Scientist: An arginine on one of the target's helices lies beside loops carrying another arginine and a pair of histidines. That is our site on a Listeria TIGR00730 family Rossmann fold protein, and the binder is a nanobody.

The target sequence is MMKVCVYCGSNPGNSPIYREQTKLLAKALSDKKCDLVYGGGRLGLMGTIANEMLFYKRSVTGVMPSGLFRSELLHHGLTELVEVSTIPERKSEMMRLSDAFIAMPGGYGTFEEISEVLSYAQLGLHQKPIAFFNVNGFYDGFLKWINACIENGFIPSGQDQLFILESDPKQLVEKLFTYQPPKKVNKWQELDSQKNESGA

The starting design is EVQLVESGGGLVQAGGSLRLSCAASGFTVSSSEMTWYRQAPGKEREWVAAINPNGSTNYADSVKGRFTISRDNSKNTVYLQMNSLKPEDTAVYYCNVLLERPDGTEADYWGQGTQVTVSS

Modelled complex:
Amino acid sequence: MMKVCVYCGSNPGNSPIYREQTKLLAKALSDKKCDLVYGGGRLGLMGTIANEMLFYKRSVTGVMPSGLFRSELLHHGLTELVEVSTIPERKSEMMRLSDAFIAMPGGYGTFEEISEVLSYAQLGLHQKPIAFFNVNGFYDGFLKWINACIENGFIPSGQDQLFILESDPKQLVEKLFTYQPPKKVNKWQELDSQKNESGA
Amino acid sequence: EVQLVESGGGLVQAGGSLRLSCAASGFTVSSSEMTWYRQAPGKEREWVAAINPNGSTNYADSVKGRFTISRDNSKNTVYLQMNSLKPEDTAVYYCNVLLERPDGTEADYWGQGTQVTVSS
């Protein structure tokens, strides 16, 4: 049984497609008997995925900093609530509890969270699947940005294979189960080599 | 039109029991997470209990083992059975639901509240 961390925001977006596709993602996850780890909120796409997973009788774990948000913003129907002290602890605990990560369409917080997971994968700190749910092309710009990073030498060639970019929820979930991490590039070794060359 | 109407509050001796009701209209209680909150004088509103569409329930630590949330779908009503009542349970009790509107926005709906007073 796979625990999947879903990063999403409290906004439903400006079109019903985002909520509709979130429900289809929840069904795809449930059909594969996945359980949910998420931020614990009840609004927007956060509330949508939590409610759908509970409807399909999957376990839903929320991770929430105590005292940071009003009680009315917390989803109180969760299977488990993990309280932490800080936002960094929340991110760390969500990563620790989870076997795979999905970013829903969202804003700065969603992108920050999935980028940290991606950065840790690049450093070799984990080999867990990372996916972007590309509803209606939402993450096409992210792919362009990554390709620019590779072309200009800021990310090694092949590092765009650290993540899955998928618009179809069933295909996205299938790819989580078949994911093969790319060959690692040891960032610390690379930096040490550059330091030794300039010091010679 | 979405409405929530709480009833069943009153004055009760410590150790006693009360059953609160939340009659709902404009939506189906079995389709949404239904919650109870309470607010004591001079304090912030606090969560008490929740029931999911799938029937699972959750409780605040301060009421676990003493309070039971349930629903009767035929009456479109949610209940809070409160046993072994203590003076610190004295509060206005509110029923709450979060619903999606047709335009995709969300709205919290609250009842007017029902007063529970537990005398020592």

Colleague: All structures and outcomes here are computed predictions, with no laboratory measurement behind them. Numbering runs sequentially along each chain, without an antibody scheme. The nanobody's CDR3 meets target Arg19 and the Arg42–Gly44 loop, CDR1 and CDR2 meet the His76–Leu78 loop, and the framework touches His76 and Glu72.

Scientist: What does Ala50→Gly, in CDR2, do to binding?

Colleague: It greatly weakens predicted binding. Ala50 rests against target His76, and with glycine no reliable pose emerges. The methyl group probably supports that ring, though added backbone flexibility could also matter.

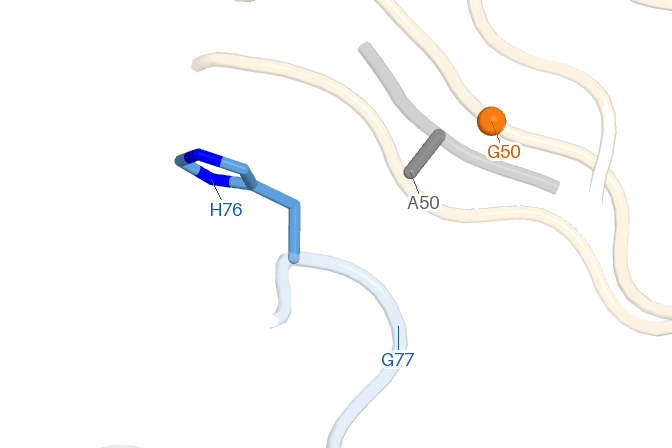
Ala50→Gly near target His76 and Gly77, with old side chains gray, new ones orange and target residues blue. Throughout, dashed lines are the polar contacts of just the one model drawn; the discussion ignores those that don't recur across predictions.

Scientist: What is the binding consequence of Thr105→Ser, in CDR3?

Colleague: Predicted binding is essentially unaltered. Neither side chain keeps a steady contact with the target, and the starting sequence remains the working design.

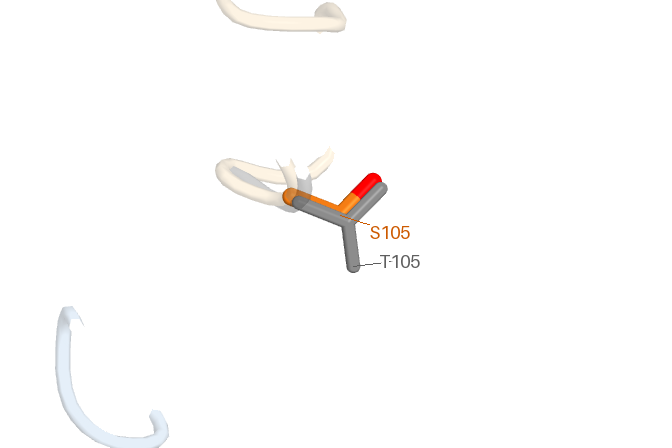
Thr105→Ser, with no target residue near enough to draw.

Scientist: Briefly, Glu100→Val together with Thr105→Ser, both in CDR3?

Colleague: The pair improves predicted binding and becomes the working design. Valine gives up glutamate's salt bridge to target Arg19 but still packs against it, while Ser105 makes no steady contact. Since serine alone is neutral, valine probably supplies the gain, perhaps by suiting the hydrocarbon stem of the arginine.

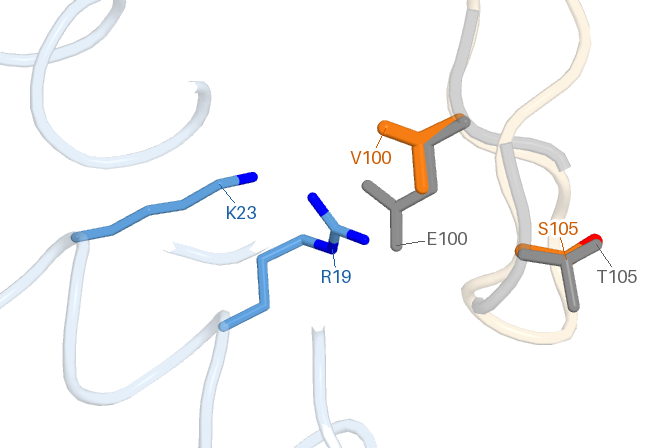
Glu100→Val and Thr105→Ser, shown with target Arg19 and Lys23.

Scientist: What happens to affinity with Glu106→Asp, also in CDR3?

Colleague: Predicted affinity rises, and the change is carried forward. Aspartate keeps the salt bridge to target Arg19, the packing on Leu43 and the hydrogen bond to Gly44's backbone. Binder Tyr37 also gains a hydrogen bond to target Ser71's backbone. The shorter acid may make the same contacts with less flexibility to lose.

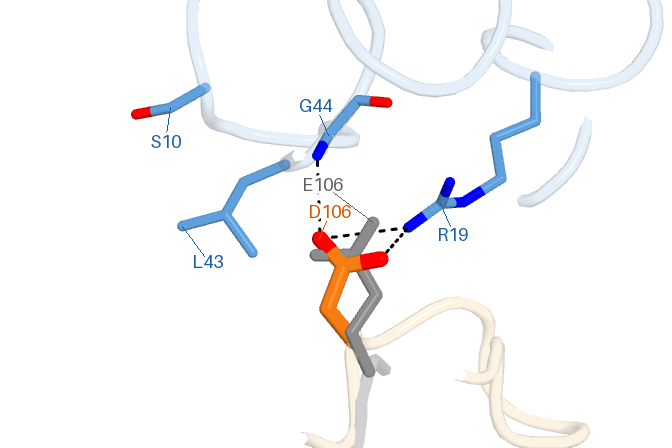
Glu106→Asp among target Ser10, Arg19, Leu43 and Gly44.

Scientist: How does Asn52→Asp, in CDR2, affect the bound state?

Colleague: The modelled complex is strongly destabilised. Asn52 packs on target Gly77 and hydrogen-bonds to its backbone, whereas aspartate holds no steady contact, plausibly because it cannot donate a hydrogen bond. Binder Glu33 and Ala50 lose their contacts with target His76, and Tyr37 loses its new bond. Fresh framework contacts, from Arg45 to target Glu72 and Trp47 to target Ser71, suggest a shifted pose.

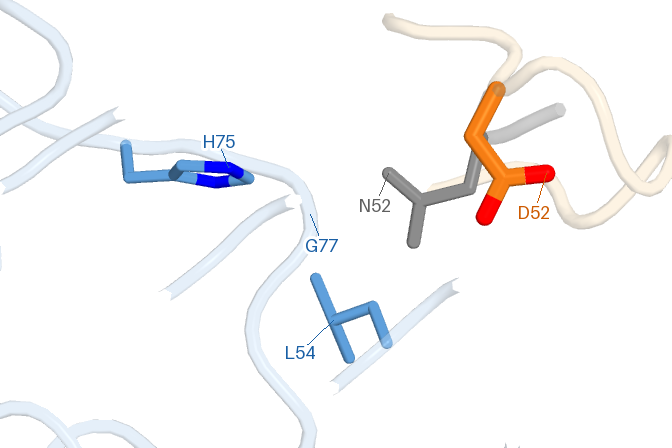
Asn52→Asp beside target Leu54, His75 and Gly77.

Scientist: Would you expect Asn58→Ser, in CDR2, to loosen the hold?

Colleague: Yes, the prediction is a looser hold. Asparagine hydrogen-bonds to the backbone at both target His76 and Leu78. Serine keeps only the His76 bond, apparently too short to span both.

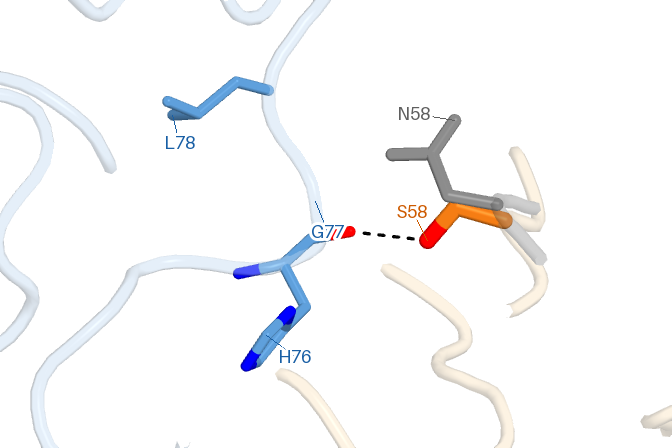
Asn58→Ser alongside target His76, Gly77 and Leu78.

Scientist: What does Ser105→Leu do to binding?

Colleague: Nothing notable; predicted binding holds steady. Both side chains merely brush target Pro12 and Arg19, so the extra hydrocarbon seems to find little to cover. Serine stays.

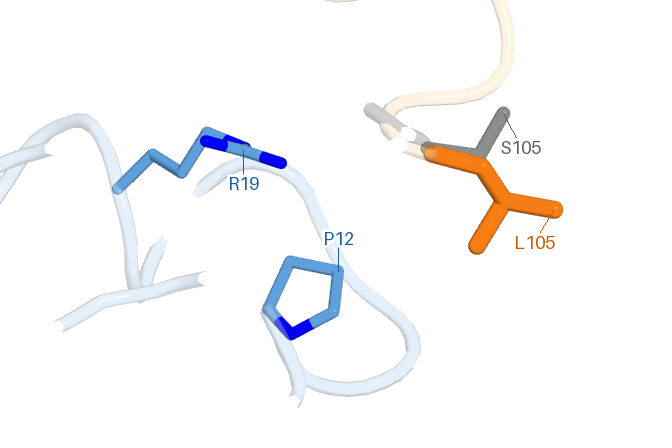
Ser105→Leu near target Pro12 and Arg19.

Scientist: And the consequence of Ser32→Tyr, in CDR1?

Colleague: Computed binding is about the same. Even the large aromatic ring makes no lasting contact with the target, so the working design keeps serine here too.

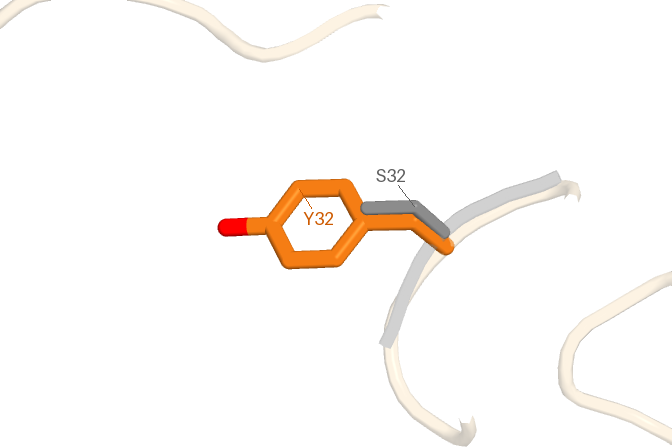
Ser32→Tyr, with no target residue within drawing range.

Scientist: Briefly, Val100→Thr and binding?

Colleague: It impairs predicted binding. Threonine has nearly valine's shape and still lies against target Arg19, but a hydroxyl replaces one methyl. Together with the glutamate result, that suggests this position prefers a nonpolar surface.

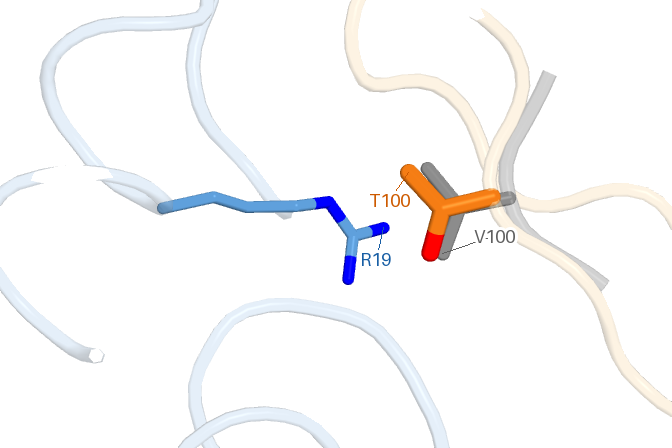
Val100→Thr against target Arg19.

Scientist: What happens to affinity with Glu33→Asp in CDR1 plus Gly104→Ser in CDR3?

Colleague: Predicted affinity falls sharply. Glu33 hydrogen-bonds to the backbone of target His76 and Gly77, while the shorter aspartate only grazes target Asn51 and His75. Ser104 keeps glycine's backbone bond to target Arg19 and adds another bond to it. Lost reach at 33 could be responsible, or serine could strain CDR3; this trial cannot separate them.

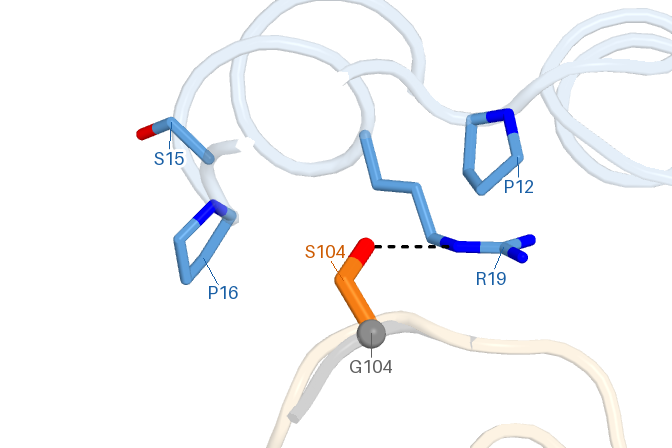
Gly104→Ser with target Pro12, Ser15, Pro16 and Arg19.

Scientist: How would you characterise the impact of Asn54→Ile, in CDR2?

Colleague: The bound state is predicted to be less stable. In the current working design, binder Asn54 only skims target Leu54, and isoleucine only skims Leu54 and Lys57. However, binder Asn52 stops packing on target Gly77, so the effect may come through the shape of CDR2.

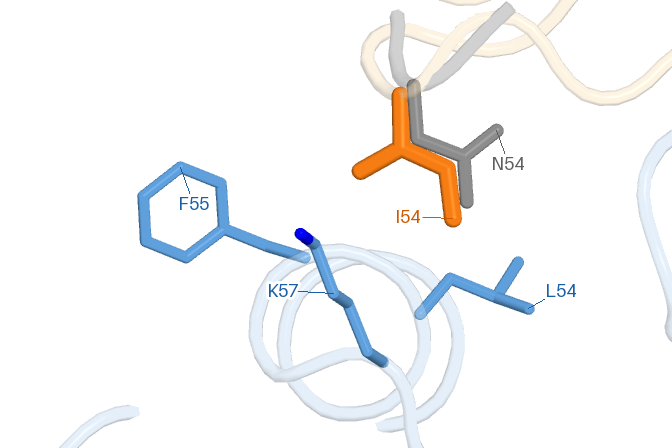
Asn54→Ile near target Leu54, Phe55 and Lys57.

Scientist: Would Ala50→Glu with Asn52→Leu loosen the hold?

Colleague: Yes, it is predicted to loosen greatly. No dependable pose remains, so the new contacts are unknown. Glutamate may crowd target His76 where alanine fits, and leucine cannot make asparagine's side-chain hydrogen bond to target Gly77. Either or both could be responsible.

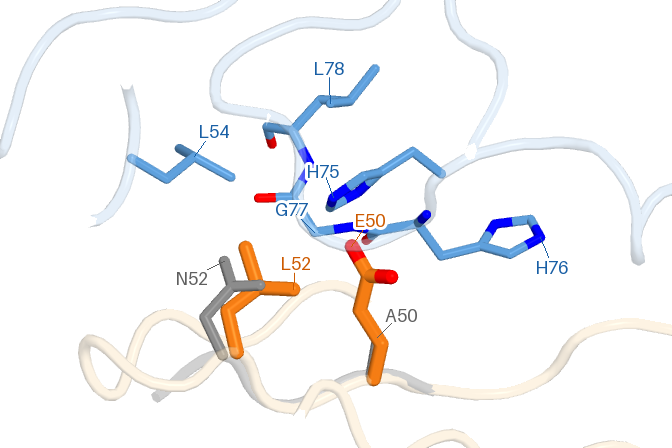
Ala50→Glu and Asn52→Leu laid onto the earlier design's pose, with target Leu54, His75, His76, Gly77 and Leu78.

Scientist: What does Glu33→Leu do to binding?

Colleague: It strengthens predicted binding and joins the working design. Leucine trades the hydrogen bonds to the backbone of target His76 and Gly77 for packing on Gly77, and binder Tyr37 loses its bond to target Ser71. Glycine leaves its backbone exposed, and covering it with hydrocarbon may cost less than stripping water from a charged group.

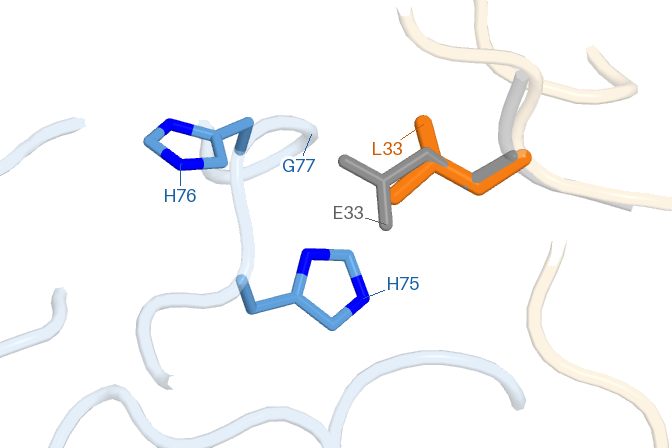
Glu33→Leu beside target His75, His76 and Gly77.

Scientist: What is the binding consequence of Asn54→Ala?

Colleague: Reduced binding is predicted. In this working design, binder Asn54 hydrogen-bonds to the backbone of target Leu54, while alanine makes just a glancing contact with Lys57. As with isoleucine, binder Asn52 loses its packing on target Gly77, suggesting that Asn54 helps position its neighbour.

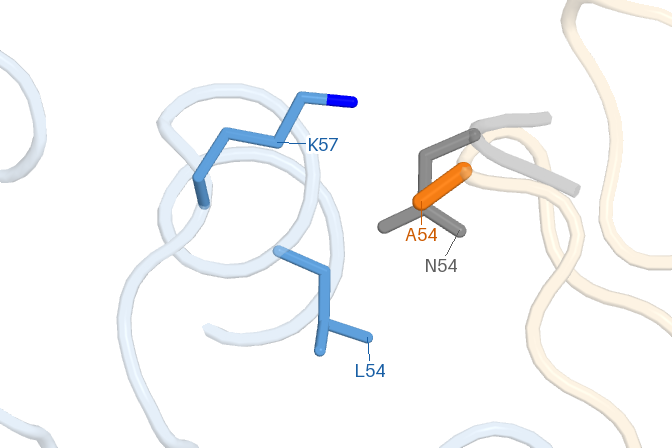
Asn54→Ala near target Leu54 and Lys57.

Scientist: Briefly, Asp106→Ser?

Colleague: It severely impairs predicted binding. The salt bridge to target Arg19, the Leu43 packing and the Gly44 hydrogen bond all go, leaving a faint touch on Gly44. Binder Gly104 also loses its backbone bond to Arg19, so the acid seems to organise this stretch of CDR3. New packing between binder Pro53 and target Phe55 does not compensate.

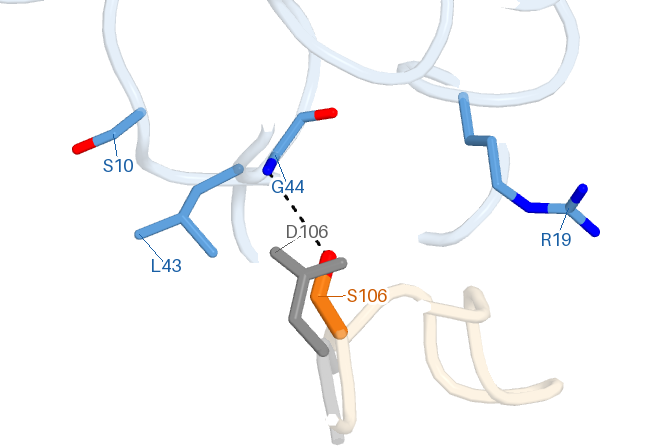
Asp106→Ser among target Ser10, Arg19, Leu43 and Gly44.

Scientist: What happens to affinity with Asp106→Tyr?

Colleague: Predicted affinity drops steeply. Tyrosine packs on target Pro12 and Gly44 and hydrogen-bonds to Thr48 and the Gly44 backbone. Yet the Arg19 salt bridge, the Leu43 packing and binder Gly104's bond to Arg19 all disappear. Negative charge appears to matter more here than extra surface.

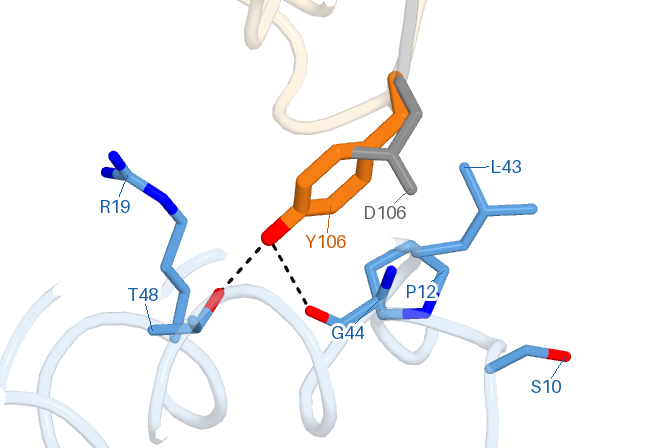
Asp106→Tyr with target Ser10, Pro12, Arg19, Leu43, Gly44 and Thr48.

Scientist: How does Asp108→Gln, in CDR3, affect the bound state?

Colleague: Its modelled stability is about the same, and aspartate stays. The salt bridge to target Arg42 gives way to marginal contact with Arg42 and Glu72. The contacts alone don't explain why losing it costs so little.

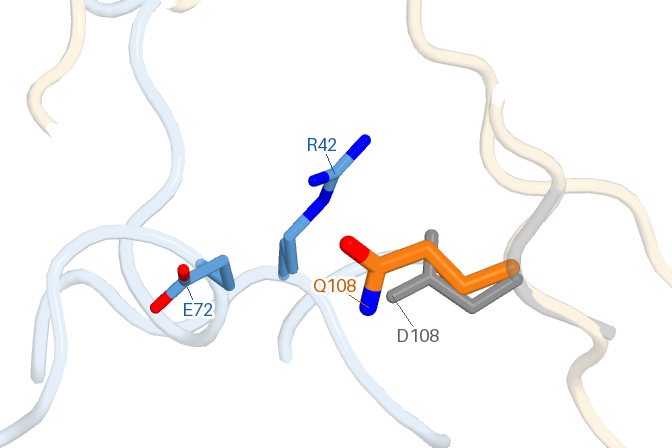
Asp108→Gln near target Arg42 and Glu72.

Scientist: Which design comes out best overall?

Colleague: The one carrying Glu33→Leu, Glu100→Val, Thr105→Ser and Glu106→Asp. Its interface is confidently modelled, and its predicted binding is far better than the start's.

Its sequence is EVQLVESGGGLVQAGGSLRLSCAASGFTVSSSLMTWYRQAPGKEREWVAAINPNGSTNYADSVKGRFTISRDNSKNTVYLQMNSLKPEDTAVYYCNVLLVRPDGSDADYWGQGTQVTVSS

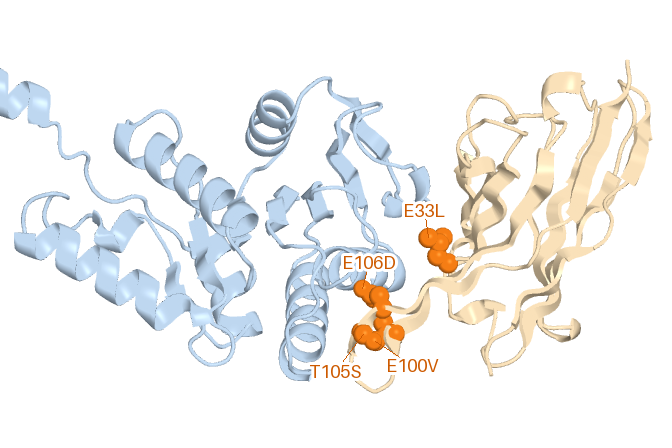
The whole final complex, with the target pale blue, the binder pale orange and side chains that differ from the start as orange spheres.

Scientist: So what does this target want from a binder?

Colleague: Around target Arg19, the predictions favor an acid at binder position 106, aspartate over glutamate, and nonpolar valine at 100. Along the target's His76–Leu78 loop, they favor leucine at 33, alanine at 50 and asparagines at 52 and 58 to bond with the backbone, supported by Asn54. Binder Tyr37, Trp47, Asn96, Leu98 and Trp110 also make contacts, but their importance is untested.

Positions 32, 105 and 108 tolerate the changes tried. The predictions argue against removing the charge at 106, putting polar groups at 100, shrinking Ala50 or replacing the CDR2 asparagines at 52, 54 and 58.